# Substitutions in a minibinder against a Thermoprotei phosphoesterase

The target is a phosphoesterase from Thermoprotei.

Target sequence: MSKMIIGIMSDSHDNLDAIERALAVFRDSNTDMVIHLGDIISPFALAKILEFPAKIFIVLGNNDGDIYQLRELAHKAGAYIRPHMYITTISNKKFLLMHGMGNIEQTLQIVESIANSNRFDVILYGHTHRVDTRVIGRTLIINPGEVCGYLSNRKTVVTLDTETMSYRVIDL

Starting binder sequence: QFIFFDDDDDDDDREEQADELLEIFEDALDDNPDDEEIKRNLLDIMAAMIYYFFPDDDEKYQKFMRKLMRLLARHQ

Structure prediction before any mutation:
Amino acid sequence: MSKMIIGIMSDSHDNLDAIERALAVFRDSNTDMVIHLGDIISPFALAKILEFPAKIFIVLGNNDGDIYQLRELAHKAGAYIRPHMYITTISNKKFLLMHGMGNIEQTLQIVESIANSNRFDVILYGHTHRVDTRVIGRTLIINPGEVCGYLSNRKTVVTLDTETMSYRVIDL
Amino acid sequence: QFIFFDDDDDDDDREEQADELLEIFEDALDDNPDDEEIKRNLLDIMAAMIYYFFPDDDEKYQKFMRKLMRLLARHQ
């Protein structure tokens, strides 16, 4: 079974300094793949993220308005960009990647309902700007919080080791 | 259209994604049979996903919208 360190970030908005700190953390953590769970917003912010020399996977958030430009930049860099929810397999673990929709309560209800289905090993979600690390049944739930720090006064990312399923919440 | 899933995406993968998402949403509806707020949230999300998966393929869009409508009719 292949070991992979996944760098998980979300809701970076236009905070380029926080994005740079996130990428430095991922570099120091020997990150093999970066997953961005949405609300990148601008091509400038995405271009900064795409400087990271690893596989980059993006799901779109509610505020990603320049979708044509974001898609074009991602494709030029060999990164993956997908709509608001996507199912994928990483290191033989089944992942649901999503941003969220509606308010915080609505997002939590949907995440918890899907986790109770026991179809996934990991659910990664964003949107709420709040760190969330829980296990429901067999499903590990991770929200990395917000990179931007605008709503929660914390700037965070998460690293996940797919061999051990251990994670670290890292303040930027 | 400003939301693109172009030639880089496998058409079979999008259909597999949509089918699996419908199964997952059906399981969530089964787990929450009397929760109208969850039903509305799931409908909104799934309709949006079908639209974004098949923006230029009306035949597949209609196919998956019909599947969604049948699923909701079973969970009234």
């Amino acid at each position: 079974m292949s070991k992979m360190i996944i760098g998980i970030m979300s809701d970076s908005h236009d905070n380029l300094d926080a994005i740079e700190r996130a990428l430095a953390v991922f570099r120091d953590s020997n990150t093999d793949m970066v997953i961005h769970l949405g609300d990148i917003i601008s091509p400038f912010a995405l271009a900064k993220i795409l400087e990271f020399p690893a596989k980059i996977f993006i799901v779109l958030g509610n505020n990603d308005g320049d979708i044509y430009q974001l898609r074009e930049l991602a494709h030029k860099a060999g990164a993956y960009i997908r709509p608001h929810m996507y199912i994928t397999t990483i290191s033989n673990k089944k992942f649901l990647l999503m941003h969220g929709m509606g308010n915080i309560e609505q997002t939590l209800q949907i995440v918890e309902s899907i986790a109770n289905s026991n179809r996934f090993d990991v659910i990664l979600y964003g949107h709420t700007h709040r760190v969330d690390t829980r296990v429901i049944g067999r499903t590990l739930i991770i929200n990395p919080g917000e990179v931007c720090g605008y709503l929660s006064n914390r700037k965070t990312v998460v690293t996940l080791d797919t061999e051990t399923m251990s994670y670290r919440v890292i303040d930027l | 259209q400003f939301i693109f899933f172009d030639d880089d995406d496998d058409d079979d993968d999008r259909e597999e994604q949509a089918d699996e998402l419908l199964e997952i949403f059906e399981d969530a509806l089964d787990d929450n049979p009397d929760d109208e707020e969850i039903k509305r949230n799931l409908l909104d999300i799934m309709a949006a996903m079908i639209y974004y998966f098949f923006p230029d393929d009306d035949e597949k869009y209609q196919k998956f919208m019909r599947k969604l409508m049948r699923l909701l009719a079973r969970h009234q």

All structures and effects on binding described here are computed predictions, not measurements.

1. Think of Ile3Asp + Asp6Ser + Asp31Asn as neutral for predicted binding. The binder shifts, and Asp3, in its N-terminal loop, gains a backbone hydrogen bond with target Arg71. Ser6 and Asn31 only graze the target. The starting design stays in place.

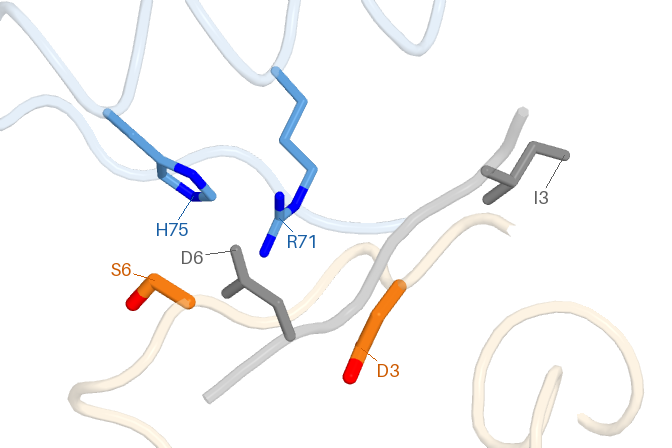
Ile3Asp + Asp6Ser near target Arg71 and His75, with the old binder laid onto the new pose, old side chains gray, new ones orange and target residues blue. Only one of the repeated predictions is pictured each time, with dashes for its possible hydrogen bonds; the text follows the consensus of the predictions, so the two can differ.

2. Asp6Tyr + Glu20Gln + Leu21Arg + Leu42Phe is predicted to be unfavorable for binding. In the binder's first helix, Gln20 loses the salt bridge to target Lys94. Arg21 hydrogen-bonds to the backbone of target Pro83 and Met85 but gives up leucine's packing on Ile87. Phe42 adds contacts, while Tyr6 makes none that persist. Placing a charge against a nonpolar patch may outweigh the gains.

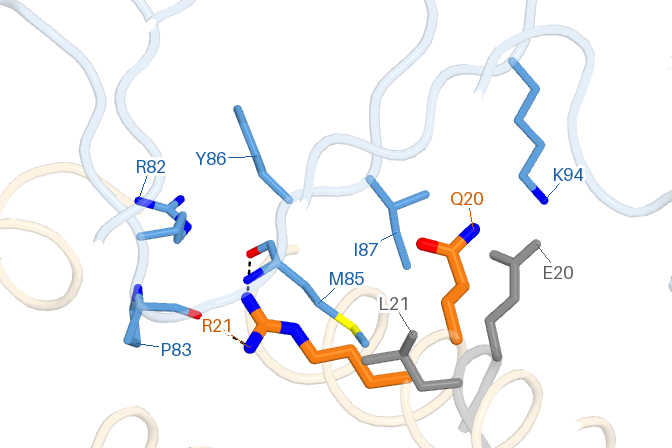
Leu21Arg + Glu20Gln beside target Pro83, Met85, Ile87 and Lys94.

3. The Phe5Asp + Asp27Asn + Asp31Glu + Ile38Met variant's predicted engagement with the target remains steady. Asn27 loses the salt bridge to target Arg119, though binder Glu20 picks one up in the shifted pose. Glu31 hydrogen-bonds to target Ser113, and Met38 packs on Ile110 instead of Gln109. These exchanges may cancel, and none is kept.

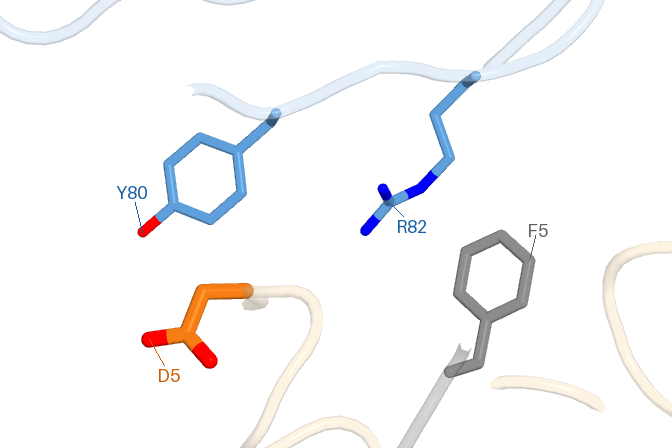
Phe5Asp near target Tyr80 and Arg82, with the old binder laid onto the new pose.

4. As for Glu23Gln + Phe25Lys + Asp31Ile, the binder is predicted to bind far worse. No reliable pose emerges, so only the former contacts offer clues. Glu23 pairs with target Arg119, and Phe25 rests on target Met85. Putting lysine against that nonpolar side chain is a plausible cost, but the three effects cannot be separated.

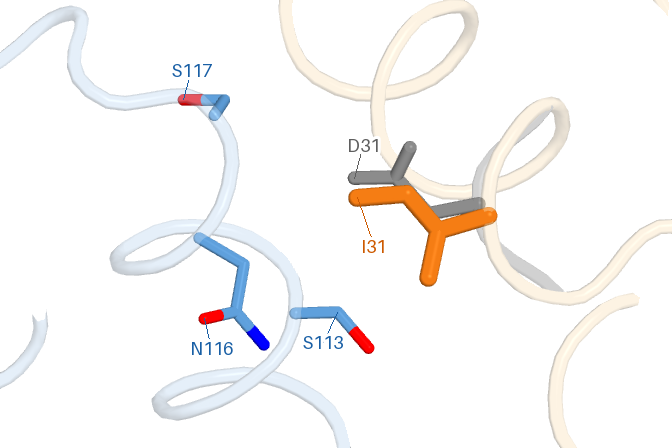
Asp31Ile near target Ser113, Asn116 and Ser117, with the variant laid onto the earlier pose.

5. Think of Phe4Arg + Ile24Phe as a large downgrade to predicted binding. Again the binder cannot be placed with confidence. Phe4 has no lasting contact to lose, whereas Ile24 fits against target Ile114, Arg119 and Phe120. A rigid aromatic ring may be too bulky there.

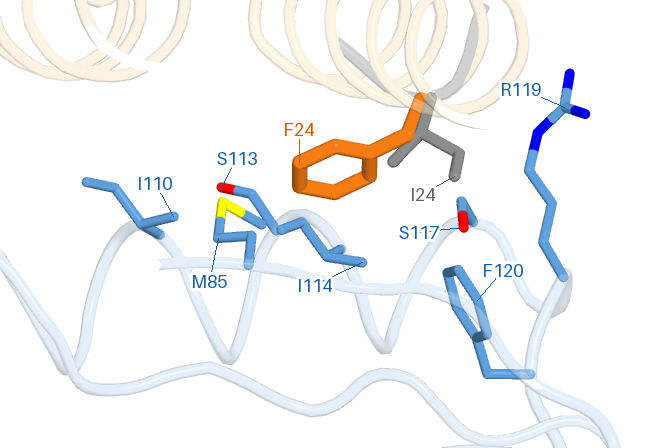
Ile24Phe among target Ile114, Arg119 and Phe120, with the variant laid onto the earlier pose.

6. Phe4Leu + Asp9Leu + Ile24Leu + Pro55Asp is predicted to be favorable for binding. Leu24 keeps target Ile114 and Phe120 and reaches Leu96, suggesting that branching farther from the backbone suits this hydrophobic pocket. Leu9 trades a salt bridge with target Arg82 for packing on Tyr86, and binder Asp6 takes over the bridge as the pose shifts. Leu4 gains a backbone hydrogen bond with target Arg71, while Asp55 makes no steady contact. All four substitutions enter the best design so far.

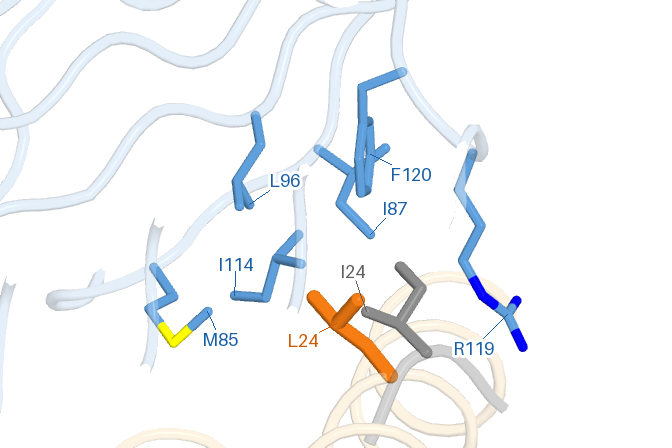
Ile24Leu among target Leu96, Ile114 and Phe120.

7. The Asp35Gln + Asn41Tyr + Phe53Leu variant's predicted engagement with the target fades. In the second helix, Tyr41 packs on target Met101 and Gly102 but loses asparagine's hydrogen bond to Gln106. Leu53 lacks the ring's contacts with target Pro83 and Tyr86, and Gln35 stays peripheral. The pose also shifts, breaking binder Asp6's salt bridge, so several losses may contribute.

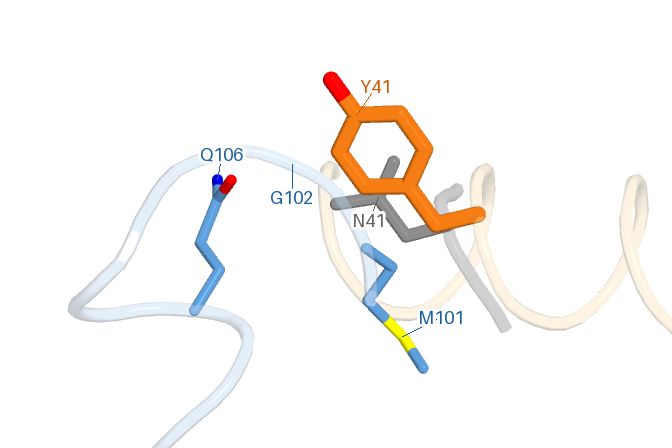
Asn41Tyr beside target Met101, Gly102 and Gln106.

8. As for Phe5His + Glu23Ile + Ile38Gln + Phe53Leu, the binder is predicted to bind about as well as the best design so far. His5 and Leu53 give up aromatic packing, and Ile23 loses the salt bridge to target Arg119. Gln38 may compensate by hydrogen-bonding to target Gln109 and the Gln106 backbone while still packing on Ile110. The variant is not kept, but it shows that Phe53Leu can be tolerated.

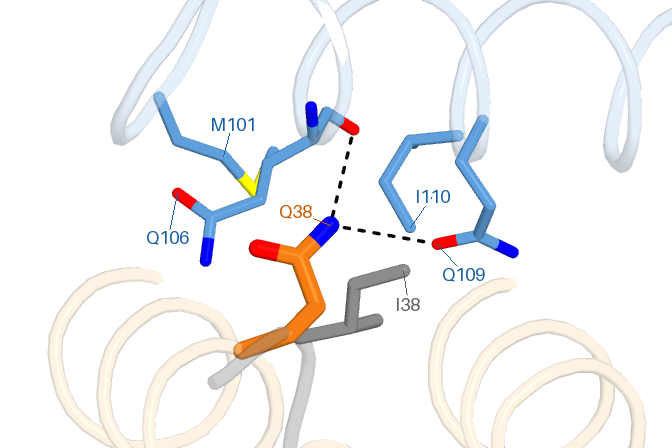
Ile38Gln among target Met101, Gln106, Gln109 and Ile110.

9. Think of Phe5Trp + Asp6Glu + Glu20Lys as neutral for predicted binding. Trp5 and Glu6 lose their contacts with target Arg82, and Lys20 cannot pair with target Lys94. Binder Asn32 gains a hydrogen bond to target Gln109. The lost salt bridges appear dispensable, perhaps because water competes for exposed charges. Nothing is carried forward.

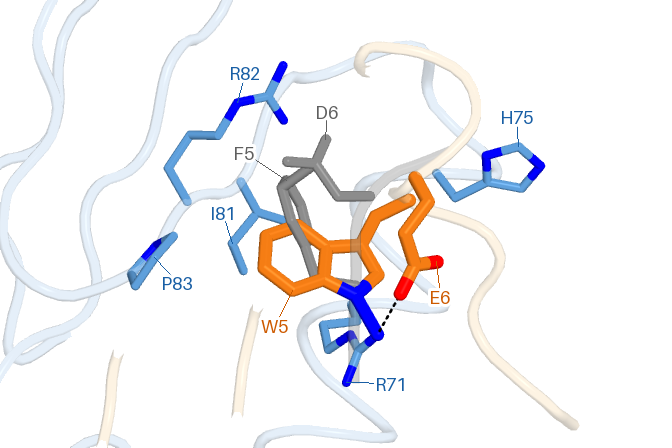
Phe5Trp + Asp6Glu near target Ile81 and Arg82, with the old binder laid onto the new pose.

10. Ile3Val + Phe25Ile + Ile45Thr is predicted to be favorable for binding. Val3 has no steady contact, Ile25 only skims target Met85, and Thr45 keeps Met85 and Met101 while releasing His84. Binder Met49 now packs on target Met85. Smaller side chains may let the helices settle more comfortably, though the contacts do not clearly explain the gain. All three join the best design so far.

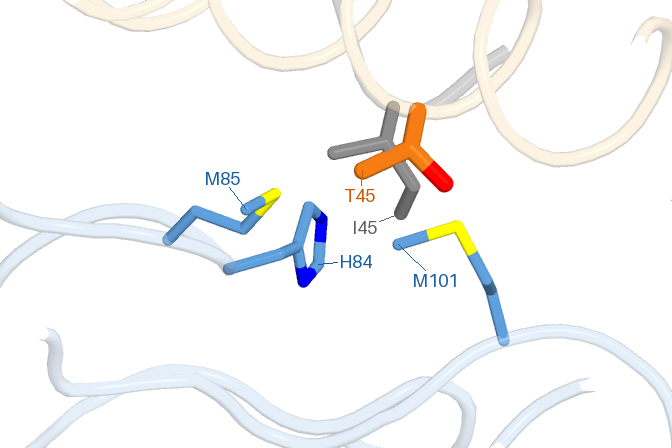
Ile45Thr beside target His84, Met85 and Met101.

11. The Glu37Gln + Leu42Ala + Met49Glu variant's predicted engagement with the target fades. Ala42 is too short to retain leucine's packing on target Met101 and Ile110. Glu49 hydrogen-bonds to the backbone of target His84 and Met85, but brings a charge against nonpolar Pro83 and Met85. Lost packing and the cost of dehydrating a carboxylate probably outweigh those bonds and Gln37's closer contact with target Gln106.

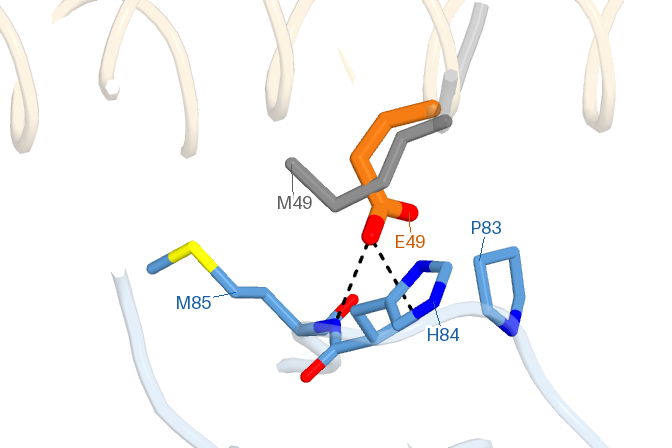
Met49Glu against target Pro83, His84 and Met85.

12. As for Gln1Glu + Glu20Asp + Glu23Arg + Tyr52His, the binder is predicted to bind worse. The shorter Asp20 misses target Lys94, and Arg23 replaces attraction to target Arg119 with like charge. His52 keeps target Pro83 but loses Ile67, and Glu1 has no steady partner. Because losing either salt bridge is tolerated in steps 8 and 9, repulsion and reduced ring packing are the likelier causes.

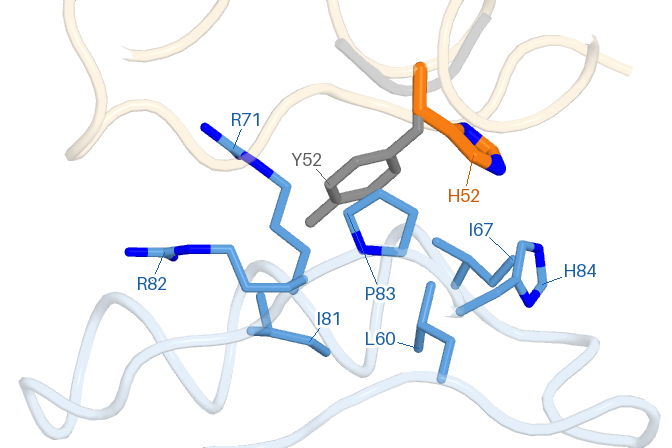
Tyr52His near target Leu60, Ile67 and Pro83.

13. Think of Leu21Ala + Tyr52Arg as a large downgrade to predicted binding. Ala21 hardly reaches target Met85 and Ile87, which leucine covers. Arg52 retains target Pro83 but loses Ile67, and brings positive charge to a region containing Arg71 and Arg82. Both substitutions remove hydrophobic packing, and either could dominate.

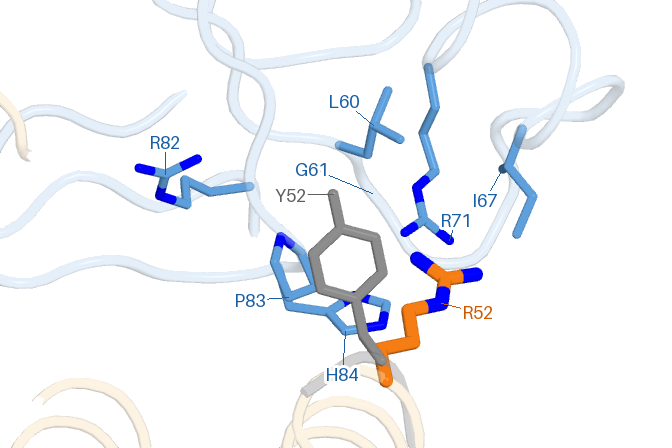
Tyr52Arg near target Ile67, Arg71, Arg82 and Pro83.

14. Leu24Phe + Asp55Ile is predicted to be strongly unfavorable for binding. The model finds no dependable pose. Asp55 has no steady contact beforehand, while Leu24 nestles against target Leu96, Ile114 and Phe120. The parallel with step 5 strengthens the inference that phenylalanine overfills this pocket, although neither step tests it alone.

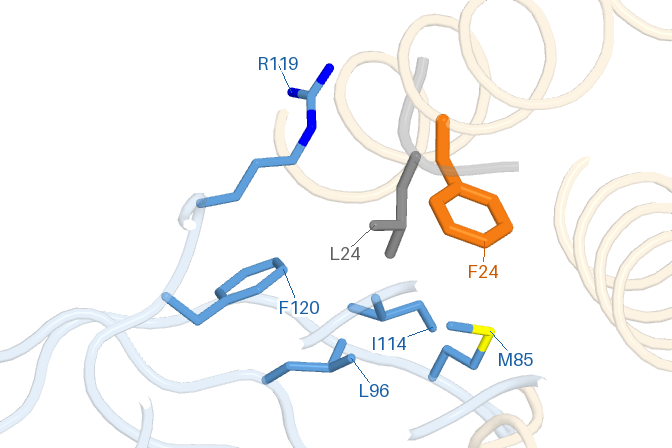
Leu24Phe among target Leu96, Ile114 and Phe120, with the variant laid onto the earlier pose.

15. The Glu20Arg + Leu21Val + Asp27Ser + Ile38Lys variant's predicted engagement with the target fades sharply. Its placement is too uncertain to read contacts from. The substitutions remove the acidic partners of target Lys94 and Arg119 at positions 20 and 27, shorten the side chain covering Met85 and Ile87, and put a charge where Ile38 meets target Ile110. These costs may accumulate.

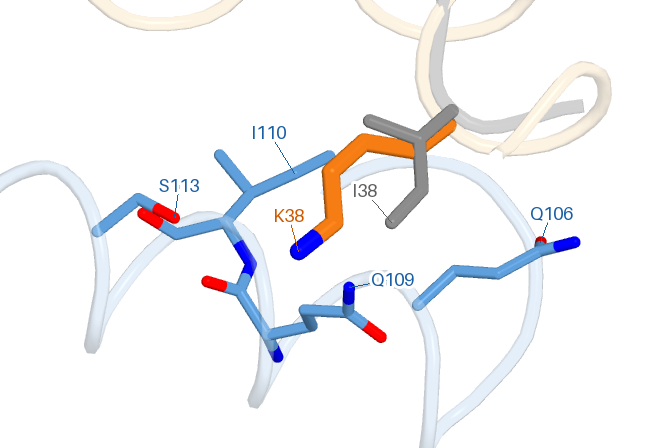
Ile38Lys near target Gln106, Gln109 and Ile110, with the variant laid onto the earlier pose.

16. As for Gln1Leu + Asp31Glu, the binder is predicted to bind about as well as before. Position 1 still has no lasting contact, and Glu31 lies against target Ser113 as aspartate does. The extra methylene seems to add little, and the best design so far is unchanged.

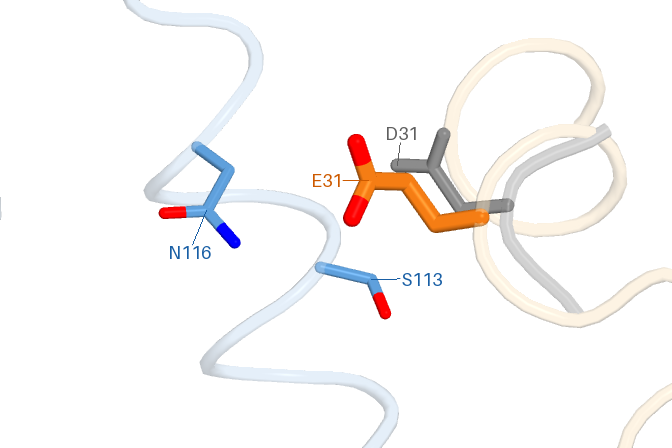
Asp31Glu beside target Ser113 and Asn116.

17. Think of Asp6Pro + Tyr52Phe as an upgrade to predicted binding. Tyr52 packs on target Ile67 and Pro83, whereas Phe52 contacts Leu60, Arg71, Ile81, Arg82 and Pro83. Removing the hydroxyl plausibly lets the ring sit deeper, consistent with the poorer variants carrying histidine or arginine here. Binder Asp55 also gains a salt bridge to target Arg71. Pro6 makes no steady contact, though it could contribute by stiffening the loop. Both substitutions are kept.

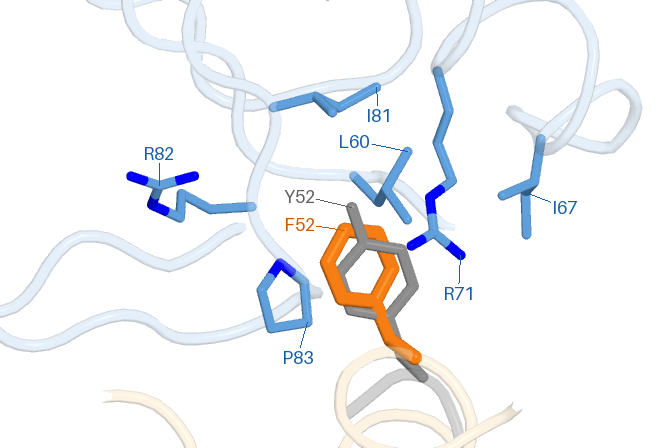
Tyr52Phe among target Leu60, Arg71, Ile81, Arg82 and Pro83.

The best design overall combines steps 6, 10 and 17: Ile3Val + Phe4Leu + Asp6Pro + Asp9Leu + Ile24Leu + Phe25Ile + Ile45Thr + Tyr52Phe + Pro55Asp. It is predicted to bind far better than the starting design, with a confidently modelled interface.

Final binder sequence: QFVLFPDDLDDDDREEQADELLELIEDALDDNPDDEEIKRNLLDTMAAMIYFFFDDDDEKYQKFMRKLMRLLARHQ

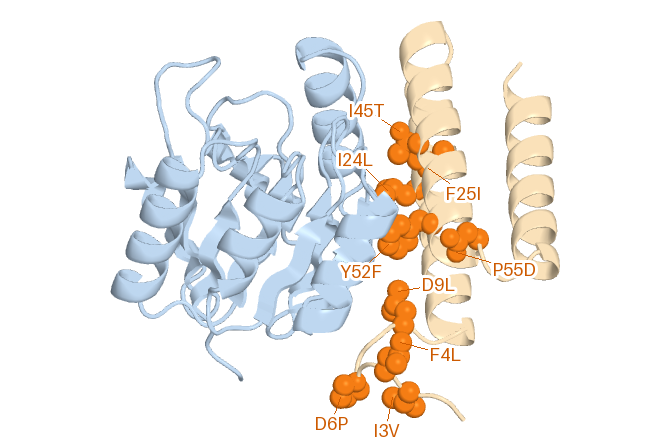
The final complex, with the target pale blue, the binder pale orange and side chains that differ from the start as orange spheres.

The predictions favor a closely fitted hydrophobic center, although grouped substitutions make each position's preference an inference. On the binder's first helix, Leu21 covers target Met85 and Ile87, and Leu24 fills the pocket formed by Leu96, Ile114 and Phe120. On the second, Leu42 meets target Met101 and Ile110, Met49 lies along Pro83 to Met85, and Phe52 sets a nonpolar ring against Leu60, Ile81 and Pro83. The smaller Ile25 and Thr45 suit the space near target Met85 and Met101.

Around this center, the predictions favor acidic side chains facing the target's positive charges: binder Asp8 with Arg82, Glu20 with Lys94, Glu23 and Asp27 with Arg119, and Asp55 with Arg71. Individual salt bridges appear expendable. Binder Asn41 supplies a hydrogen bond to target Gln106, position 38 accepts isoleucine, methionine or glutamine, and the N-terminal loop tolerates many changes. The features to avoid, judging by the predictions, are phenylalanine at binder position 24, shortened side chains at 21 or 42, charged or polar replacements at 21, 49 or 52, lysine at 25 or 38, and positive charge facing target Arg119.